# Comparing antibody variants against prefoldin subunit 1

The target, prefoldin subunit 1: MSIPNEALQKVLQEIETQAILSQQQLSVVKSQIASKQRDSRLLQLTEAELNSLPPSTKVYEGVGKMFVHEETSKVKQRLETERNGLEEDVKGLKKKQNYLETTFTNASDHMNRILNRS

The starting antibody Fv, numbered sequentially along its heavy (H:) and light (L:) chains: VH: QVQLVQSGAEVKKPGASVKVSCKGSGYNFTRTTMHWVRQAPGQRLEWIGEIFPRISKTKYNQKFKGRVTLTVDISASTAYMELSSLRSEDTAVYYCARGPLLPKDGDGIIWGQGTLVTVSS VL: DVVMTQSPLSLPVTPGEPASISCRSSQSLLSSRGVNLLNWYLQKPGQSPQLLIYGAVVNASGVPDRFSGSGSGTDFTLKISRVEAEDVGVYYCMQSVQIPDTFGQGTKVEIK

All structures and binding effects described here are computed predictions, not laboratory measurements.

## Round 1: What does H:Arg54Leu/H:Gly99Asn/H:Gly106Phe do?

In CDR-H2, H:Arg54 rests against target Val11 and forms a salt bridge with Glu14. Neither CDR-H3 glycine makes a lasting contact.

Result: Predicted affinity increases, and this variant becomes the baseline.

H:Leu54 meets target Ala7, while H:Asn99 and the unchanged H:Leu101 settle against target His110. H:Phe106 stays off the target. The new packing may outweigh the lost salt bridge, though no substitution can be credited alone.

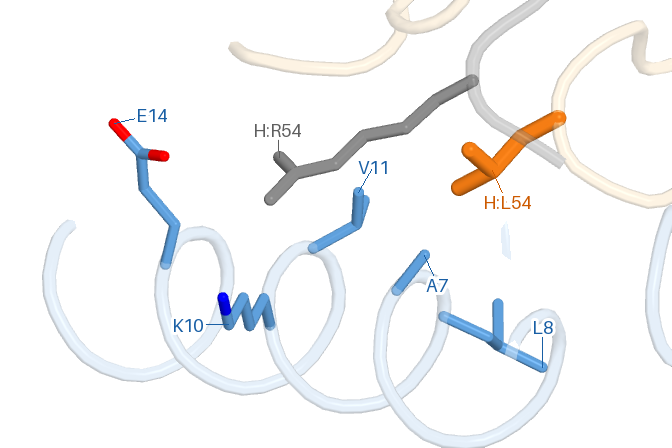
H:Arg54Leu near target Ala7, Val11 and Glu14, with the old side chain gray, the new one orange and target residues blue. The close-ups each come from a single predicted structure, whose polar contacts are dashed; the text goes by what most predictions agree on, which may be fewer bonds.

## Round 2: How does H:Glu50Trp/H:Lys57Tyr/L:Gly55Thr fare?

Within CDR-H2, H:Glu50 pairs with target Arg113 and H:Lys57 lies against target Ile114. L:Gly55, in CDR-L2, grazes target Thr102.

Result: The variant is expected to be a much weaker binder, so the baseline stays.

No reliable complex emerges. All three side chains grow, so crowding is a plausible cause, particularly where tryptophan replaces a charged partner of Arg113.

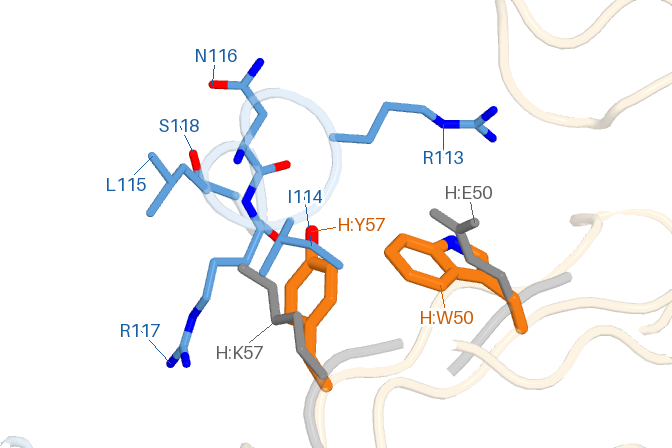
H:Lys57Tyr and H:Glu50Trp with target Arg113 through Ser118.

## Round 3: What follows from H:Leu101Ile/H:Leu102His/L:Gly55Gln?

The CDR-H3 leucines span two target helices: H:Leu101 touches His110 and Met111, and H:Leu102 touches Glu14, Ile15 and Gln18. L:Gly55 skims target Thr102.

Result: Predicted affinity decreases sharply, and the substitutions are dropped.

The antibody cannot be placed with confidence. A polar histidine and a differently branched isoleucine may fit poorly where the leucines sat, or glutamine may need more room than the glycine site offers.

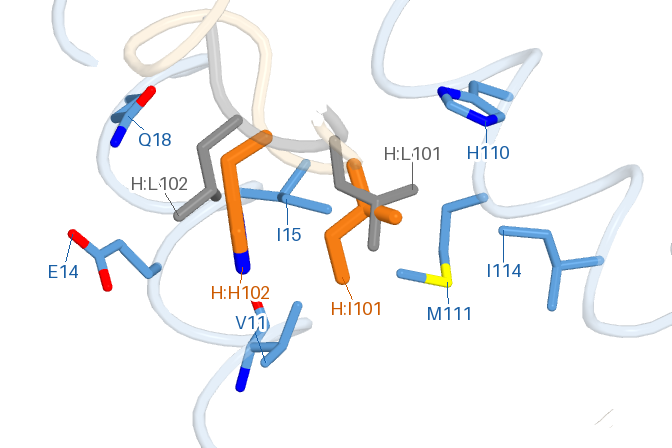
H:Leu102His and H:Leu101Ile with target Glu14, Ile15, Gln18, His110 and Met111.

## Round 4: What does H:Ser56Gly/L:Val97Leu/L:Ile99Thr change?

L:Ile99, in CDR-L3, leans on target Arg113. Nearby L:Val97 has no persistent target partner, nor does H:Ser56 in CDR-H2.

Result: Predicted affinity is essentially unchanged, and the baseline holds.

The smaller L:Thr99 only brushes Arg113, but H:Lys59 now packs there and H:Phe52 reaches target Leu8. These gains may offset the looser contact.

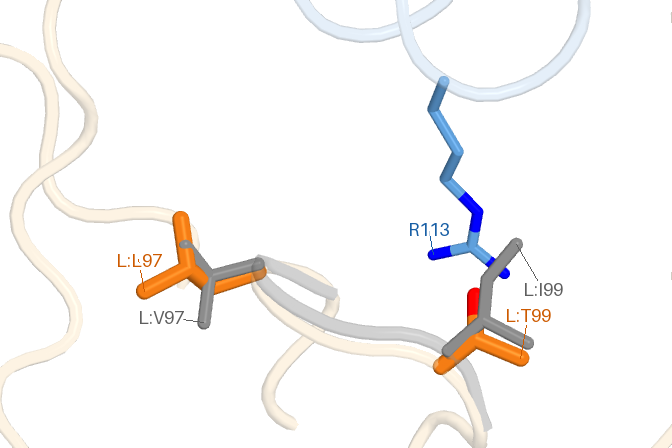
L:Ile99Thr and L:Val97Leu with target Arg113.

## Round 5: How does H:Thr33Ser/H:Lys57Tyr/L:Arg33Asn compare?

H:Thr33, in CDR-H1, hydrogen-bonds to target His110 and shares target Ile114 with H:Lys57. In CDR-L1, L:Arg33 runs along target Thr105 and Ser108 and forms a salt bridge with Asp109.

Result: The variant is predicted to bind about equally well and is not kept.

H:Ser33 retains the hydrogen bond, H:Tyr57 still covers Ile114, and L:Asn33 hydrogen-bonds to Asp109. Each seems to preserve much of its predecessor's role.

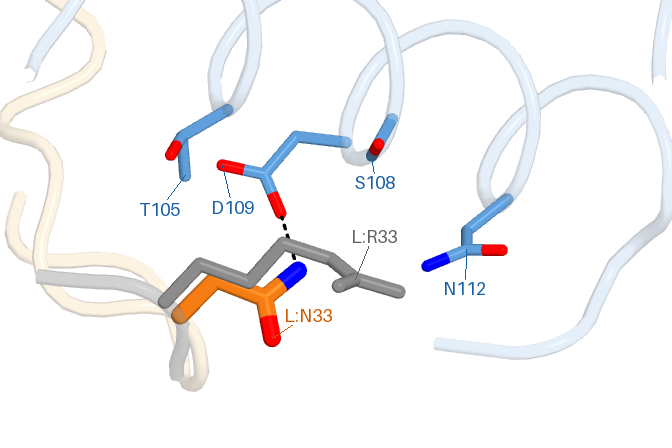
L:Arg33Asn with target Thr105, Ser108, Asp109 and Asn112.

## Round 6: What happens with H:Thr32Ser/L:Val97Leu/L:Gln98Glu?

H:Thr32 sits in CDR-H1 and the other two in CDR-L3. None consistently touches the target.

Result: The baseline remains, as predicted affinity hardly moves.

The replacements find no partners either, which probably explains why even an added negative charge matters little. Elsewhere, H:Leu102 loses contact with target Gln18.

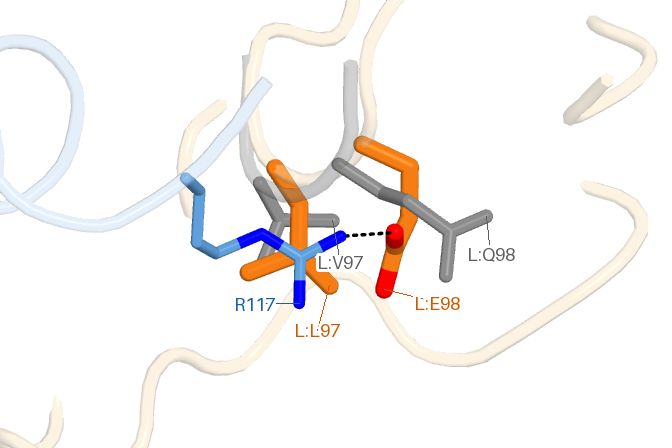
L:Gln98Glu and L:Val97Leu with target Arg117.

## Round 7: What does H:Asp105Pro/H:Phe106Gly/L:Asn59Gln do?

The two CDR-H3 residues and L:Asn59, in CDR-L2, all lack stable target contacts. H:Phe106Gly restores the starting glycine.

Result: The combination is predicted to boost binding and becomes the new baseline.

Of the three, only L:Gln59 reaches the target, lightly, at Lys95. H:Glu50 gains a hydrogen bond to target His110, H:Phe52 meets target Leu8, and H:Leu101 trades target His110 for Val11, while H:Lys104 releases target Gln18. Rigid proline beside flexible glycine may reshape CDR-H3, making the benefit indirect.

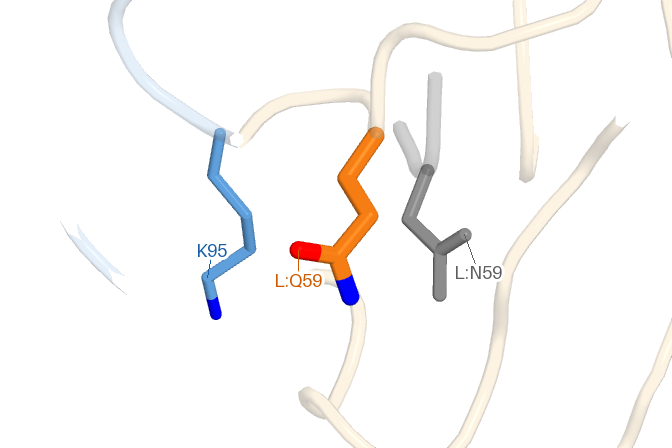
L:Asn59Gln with target Lys95.

## Round 8: How does H:Arg31Lys/H:Glu50Arg/H:Leu101Arg fare?

H:Arg31, in CDR-H1, pairs with target Glu14. H:Glu50 engages target His110 and Arg113, and H:Leu101 nestles against target Val11 and Met111.

Result: This variant is predicted to bind far worse and is set aside.

There is no dependable pose to inspect. Plausibly, H:Arg50 repels target Arg113, while H:Arg101 forces a charge into a hydrophobic patch.

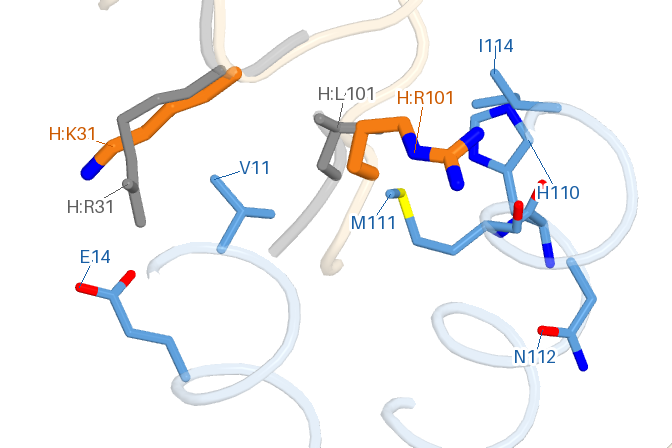
H:Leu101Arg and H:Arg31Lys with target Val11, Glu14, His110 and Met111.

## Round 9: What follows from H:Thr32Ser/H:Pro105Asp/L:Val97Leu?

These positions, in CDR-H1, CDR-H3 and CDR-L3, have no regular contact with the target.

Result: Binding is expected to stay much the same, and the baseline is retained.

The new residues also stay clear, although H:Lys104 gains a salt bridge to target Glu14. Removing the proline costs little here, suggesting that it does not explain round 7 by itself.

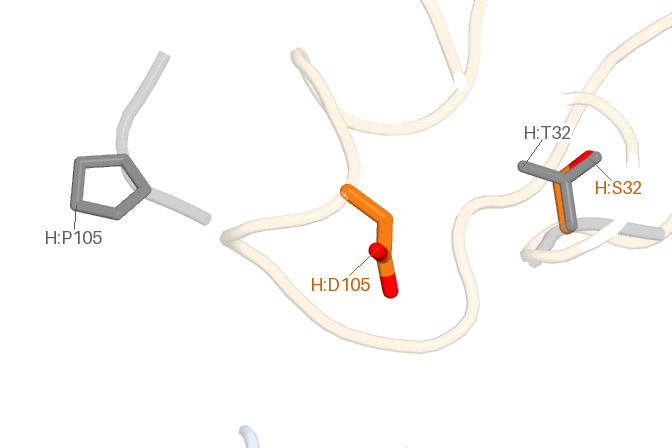
H:Pro105Asp and H:Thr32Ser, with no target residue close enough to draw.

## Round 10: What does H:Thr33Ser/H:Glu50Asp/H:Pro103Val change?

H:Thr33 touches target His110 and Ile114, and H:Glu50 bonds with target His110 and Arg113. In CDR-H3, H:Pro103 sits against target Thr103 and Phe104.

Result: Predicted affinity decreases, leaving the baseline in place.

The shorter H:Asp50 keeps only the Arg113 salt bridge, while H:Ser33 hydrogen-bonds to His110. H:Val103 makes a backbone hydrogen bond to target Tyr99 but loses proline's packing. That loss, along with reduced packing by H:Phe52, may account for the decline.

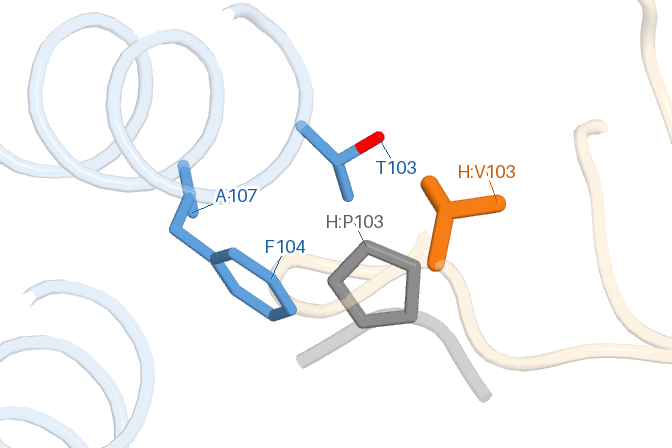
H:Pro103Val with target Thr103, Phe104 and Ala107.

## Round 11: How does H:Glu50Ala/H:Ile55Leu/H:Lys57Gln compare?

All three lie in CDR-H2. H:Glu50 engages target His110 and Arg113, H:Ile55 skims target Pro4, Leu8 and Leu115, and H:Lys57 contacts target Ile114.

Result: The variant is expected to be a comparable binder and is not carried forward.

H:Ala50 loses both interactions, H:Leu55 keeps the same faint contacts, and H:Gln57 hydrogen-bonds to the Ile114 backbone. The glutamate therefore looks dispensable here, perhaps because L:Asp101 also pairs with Arg113.

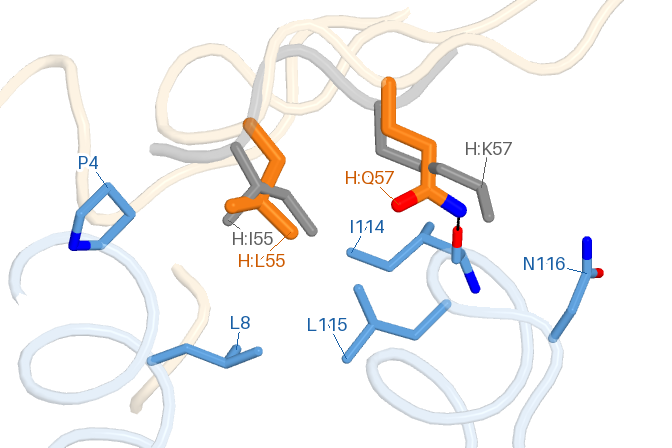
H:Lys57Gln and H:Ile55Leu with target Pro4, Leu8, Ile114 and Leu115.

## Round 12: What happens with H:Arg31Lys/H:Asn99Asp/L:Ser96Ala?

H:Arg31 forms a salt bridge with target Glu14, and H:Asn99 rests on target His110. L:Ser96, in CDR-L3, just reaches target Arg113.

Result: Together, the substitutions are predicted to diminish binding, so they are dropped.

H:Lys31 keeps the salt bridge, H:Asp99 hydrogen-bonds to His110, and the L:Ala96 backbone bonds to Arg113. These contacts do not explain the decline. The cost may lie in packing lost elsewhere, at target Val11, Phe104 and Ile114.

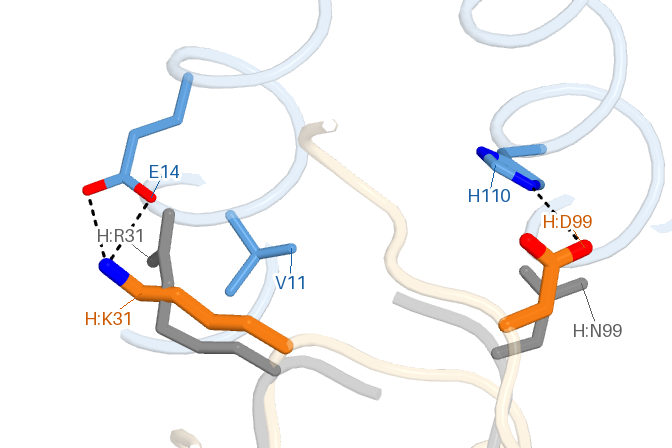
H:Arg31Lys and H:Asn99Asp with target Val11, Glu14 and His110.

## Round 13: What does H:Leu102Ile/H:Pro103Val/L:Tyr54Arg do?

H:Leu102 contacts target Glu14, Ile15, Gln18 and Phe104, while H:Pro103 covers target Thr103 and Phe104. The framework residue L:Tyr54 lies against Thr103 and hydrogen-bonds to it.

Result: A much weaker binder is expected, and the baseline stands.

The antibody shifts on the target: H:Ile102 meets Thr46, Glu49, Leu50 and Val59, H:Val103 meets Tyr60 and Phe67, and L:Arg54 also touches Phe67. Altering three residues that grip one patch probably spoils the original fit.

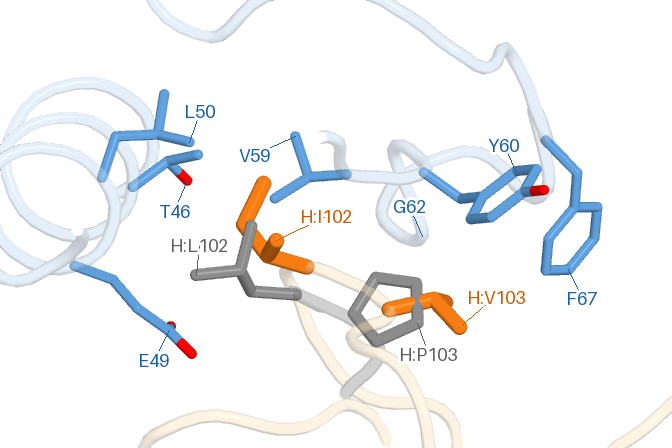
H:Leu102Ile and H:Pro103Val with target Thr46, Leu50, Tyr60 and Phe67.

## Round 14: How does H:Arg31Tyr/H:Pro105Asp/H:Gly106Phe fare?

H:Arg31 pairs with target Glu14, whereas the two CDR-H3 residues have no lasting target partners.

Result: The variant is predicted to bind worse and is not adopted.

H:Tyr31 exchanges the salt bridge for packing against target Val11. H:Leu101 loses Val11, and H:Leu102 loses target Phe104. The missing charge may matter, but the other substitutions undo part of round 7, so the cause remains uncertain.

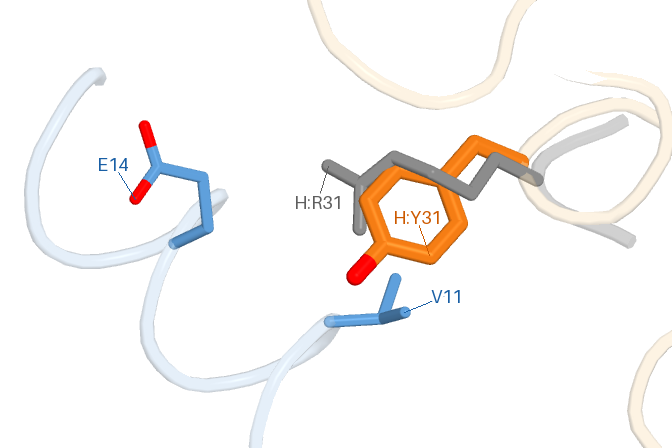
H:Arg31Tyr with target Val11 and Glu14.

## Round 15: What follows from L:Arg33Tyr/L:Ile99Pro/L:Asp101Pro?

L:Arg33 lies along target Thr105 and Ser108 and pairs with Asp109. In CDR-L3, L:Ile99 presses against target Arg113, and L:Asp101 forms a salt bridge with it.

Result: Predicted affinity decreases steeply, so the baseline is kept.

The antibody adopts another pose, with L:Tyr33 against target Val11, Ile15 and His110 and neither proline engaged. Losing two salt bridges while constraining the CDR-L3 backbone likely unseats the light chain.

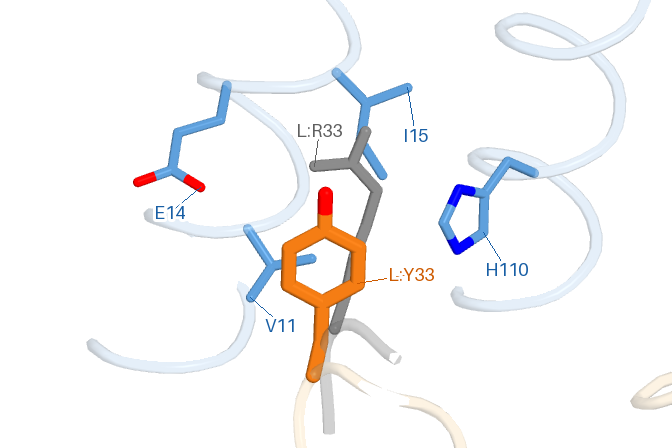
L:Arg33Tyr with target Val11, Glu14, Ile15 and His110.

## Round 16: What does H:Pro103Leu/L:Arg33Tyr/L:Val57Leu change?

H:Pro103 sits on target Thr103 and Phe104, and L:Arg33 bridges to target Asp109. L:Val57, in CDR-L2, touches target Asn98.

Result: This set is predicted to diminish binding greatly and is discarded.

No convincing placement is found. Every variant that replaces H:Pro103 or introduces L:Tyr33 has fallen behind, making both suspects, though neither is tested alone.

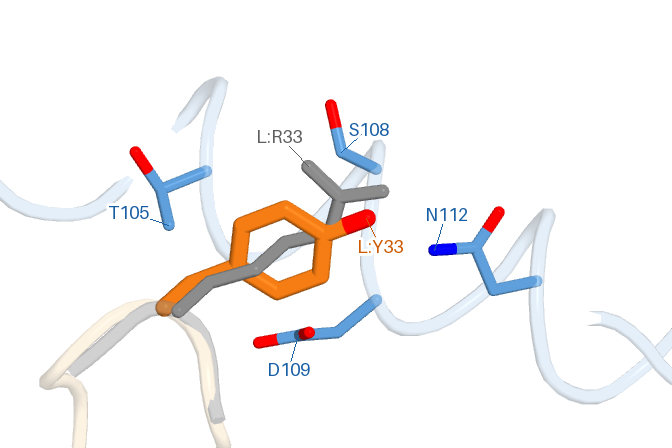
L:Arg33Tyr with target Thr105, Ser108, Asp109 and Asn112.

## Round 17: How does H:His35Gln/L:Leu37His/L:Gln59Tyr compare?

H:His35, in CDR-H1, grazes target His110 and Arg113. L:Leu37, in CDR-L1, rests against target Asp109, and L:Gln59 brushes target Lys95.

Result: Predicted affinity stays about level, and the baseline is unchanged.

H:Gln35 disengages, L:His37 hydrogen-bonds to target Asn106 and Asp109, and L:Tyr59 lies against Lys95. Packing lost at target Val11 and Phe104 may cancel these gains.

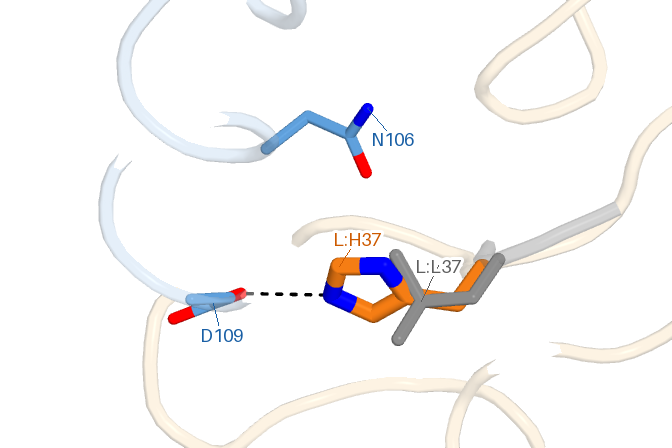
L:Leu37His with target Asn106 and Asp109.

## The best design overall

The round 7 variant ranks highest and is expected to be a much stronger binder than the start, with moderate confidence in its modelled interface. It carries H:Arg54Leu/H:Gly99Asn/H:Asp105Pro/L:Asn59Gln.

Its sequence: VH: QVQLVQSGAEVKKPGASVKVSCKGSGYNFTRTTMHWVRQAPGQRLEWIGEIFPLISKTKYNQKFKGRVTLTVDISASTAYMELSSLRSEDTAVYYCARNPLLPKPGDGIIWGQGTLVTVSS VL: DVVMTQSPLSLPVTPGEPASISCRSSQSLLSSRGVNLLNWYLQKPGQSPQLLIYGAVVQASGVPDRFSGSGSGTDFTLKISRVEAEDVGVYYCMQSVQIPDTFGQGTKVEIK

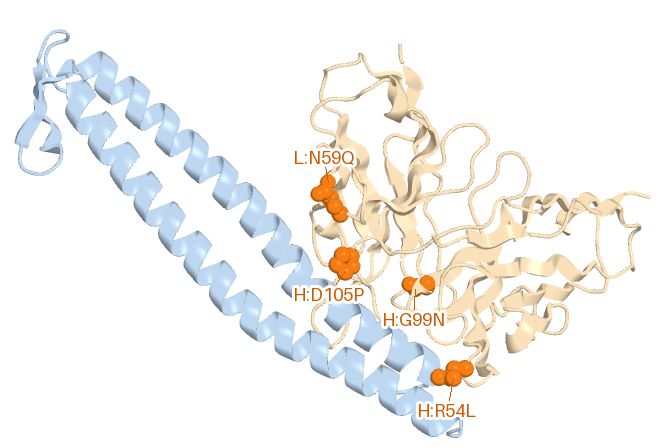
The whole final complex, with the target pale blue, the antibody pale orange and side chains that differ from the start as orange spheres.

## What this target wants from a binder

The predictions favor hydrophobic packing across two target helices. H:Phe52 and H:Leu54 together cover target Ala7, Leu8, Met111 and Ile114, while H:Leu101, H:Leu102 and H:Pro103 fit against target Val11, Ile15, Thr103 and Phe104. A neutral H:Asn99 sits against target His110. Extra hydrogen bonds bring no predicted gain when this packing slips.

Around that core, the favored design offers complementary polar partners: H:Arg31 for target Glu14, L:Arg33 for target Asp109, L:Asp101 for target Arg113 and L:Tyr54 for target Thr103. Not every salt bridge appears essential, since L:Asn33 and H:Ala50 each occur in variants with little predicted change. Tyrosine or glutamine can likewise stand in for H:Lys57.

The predictions disfavor combinations that replace H:Glu50 with tryptophan or arginine, alter H:Arg31 or the CDR-H3 run from H:Leu101 to H:Pro103, enlarge L:Gly55, introduce L:Tyr33 or add prolines to CDR-L3. Because the substitutions come in groups, these warnings apply more firmly to the combinations than to any single residue.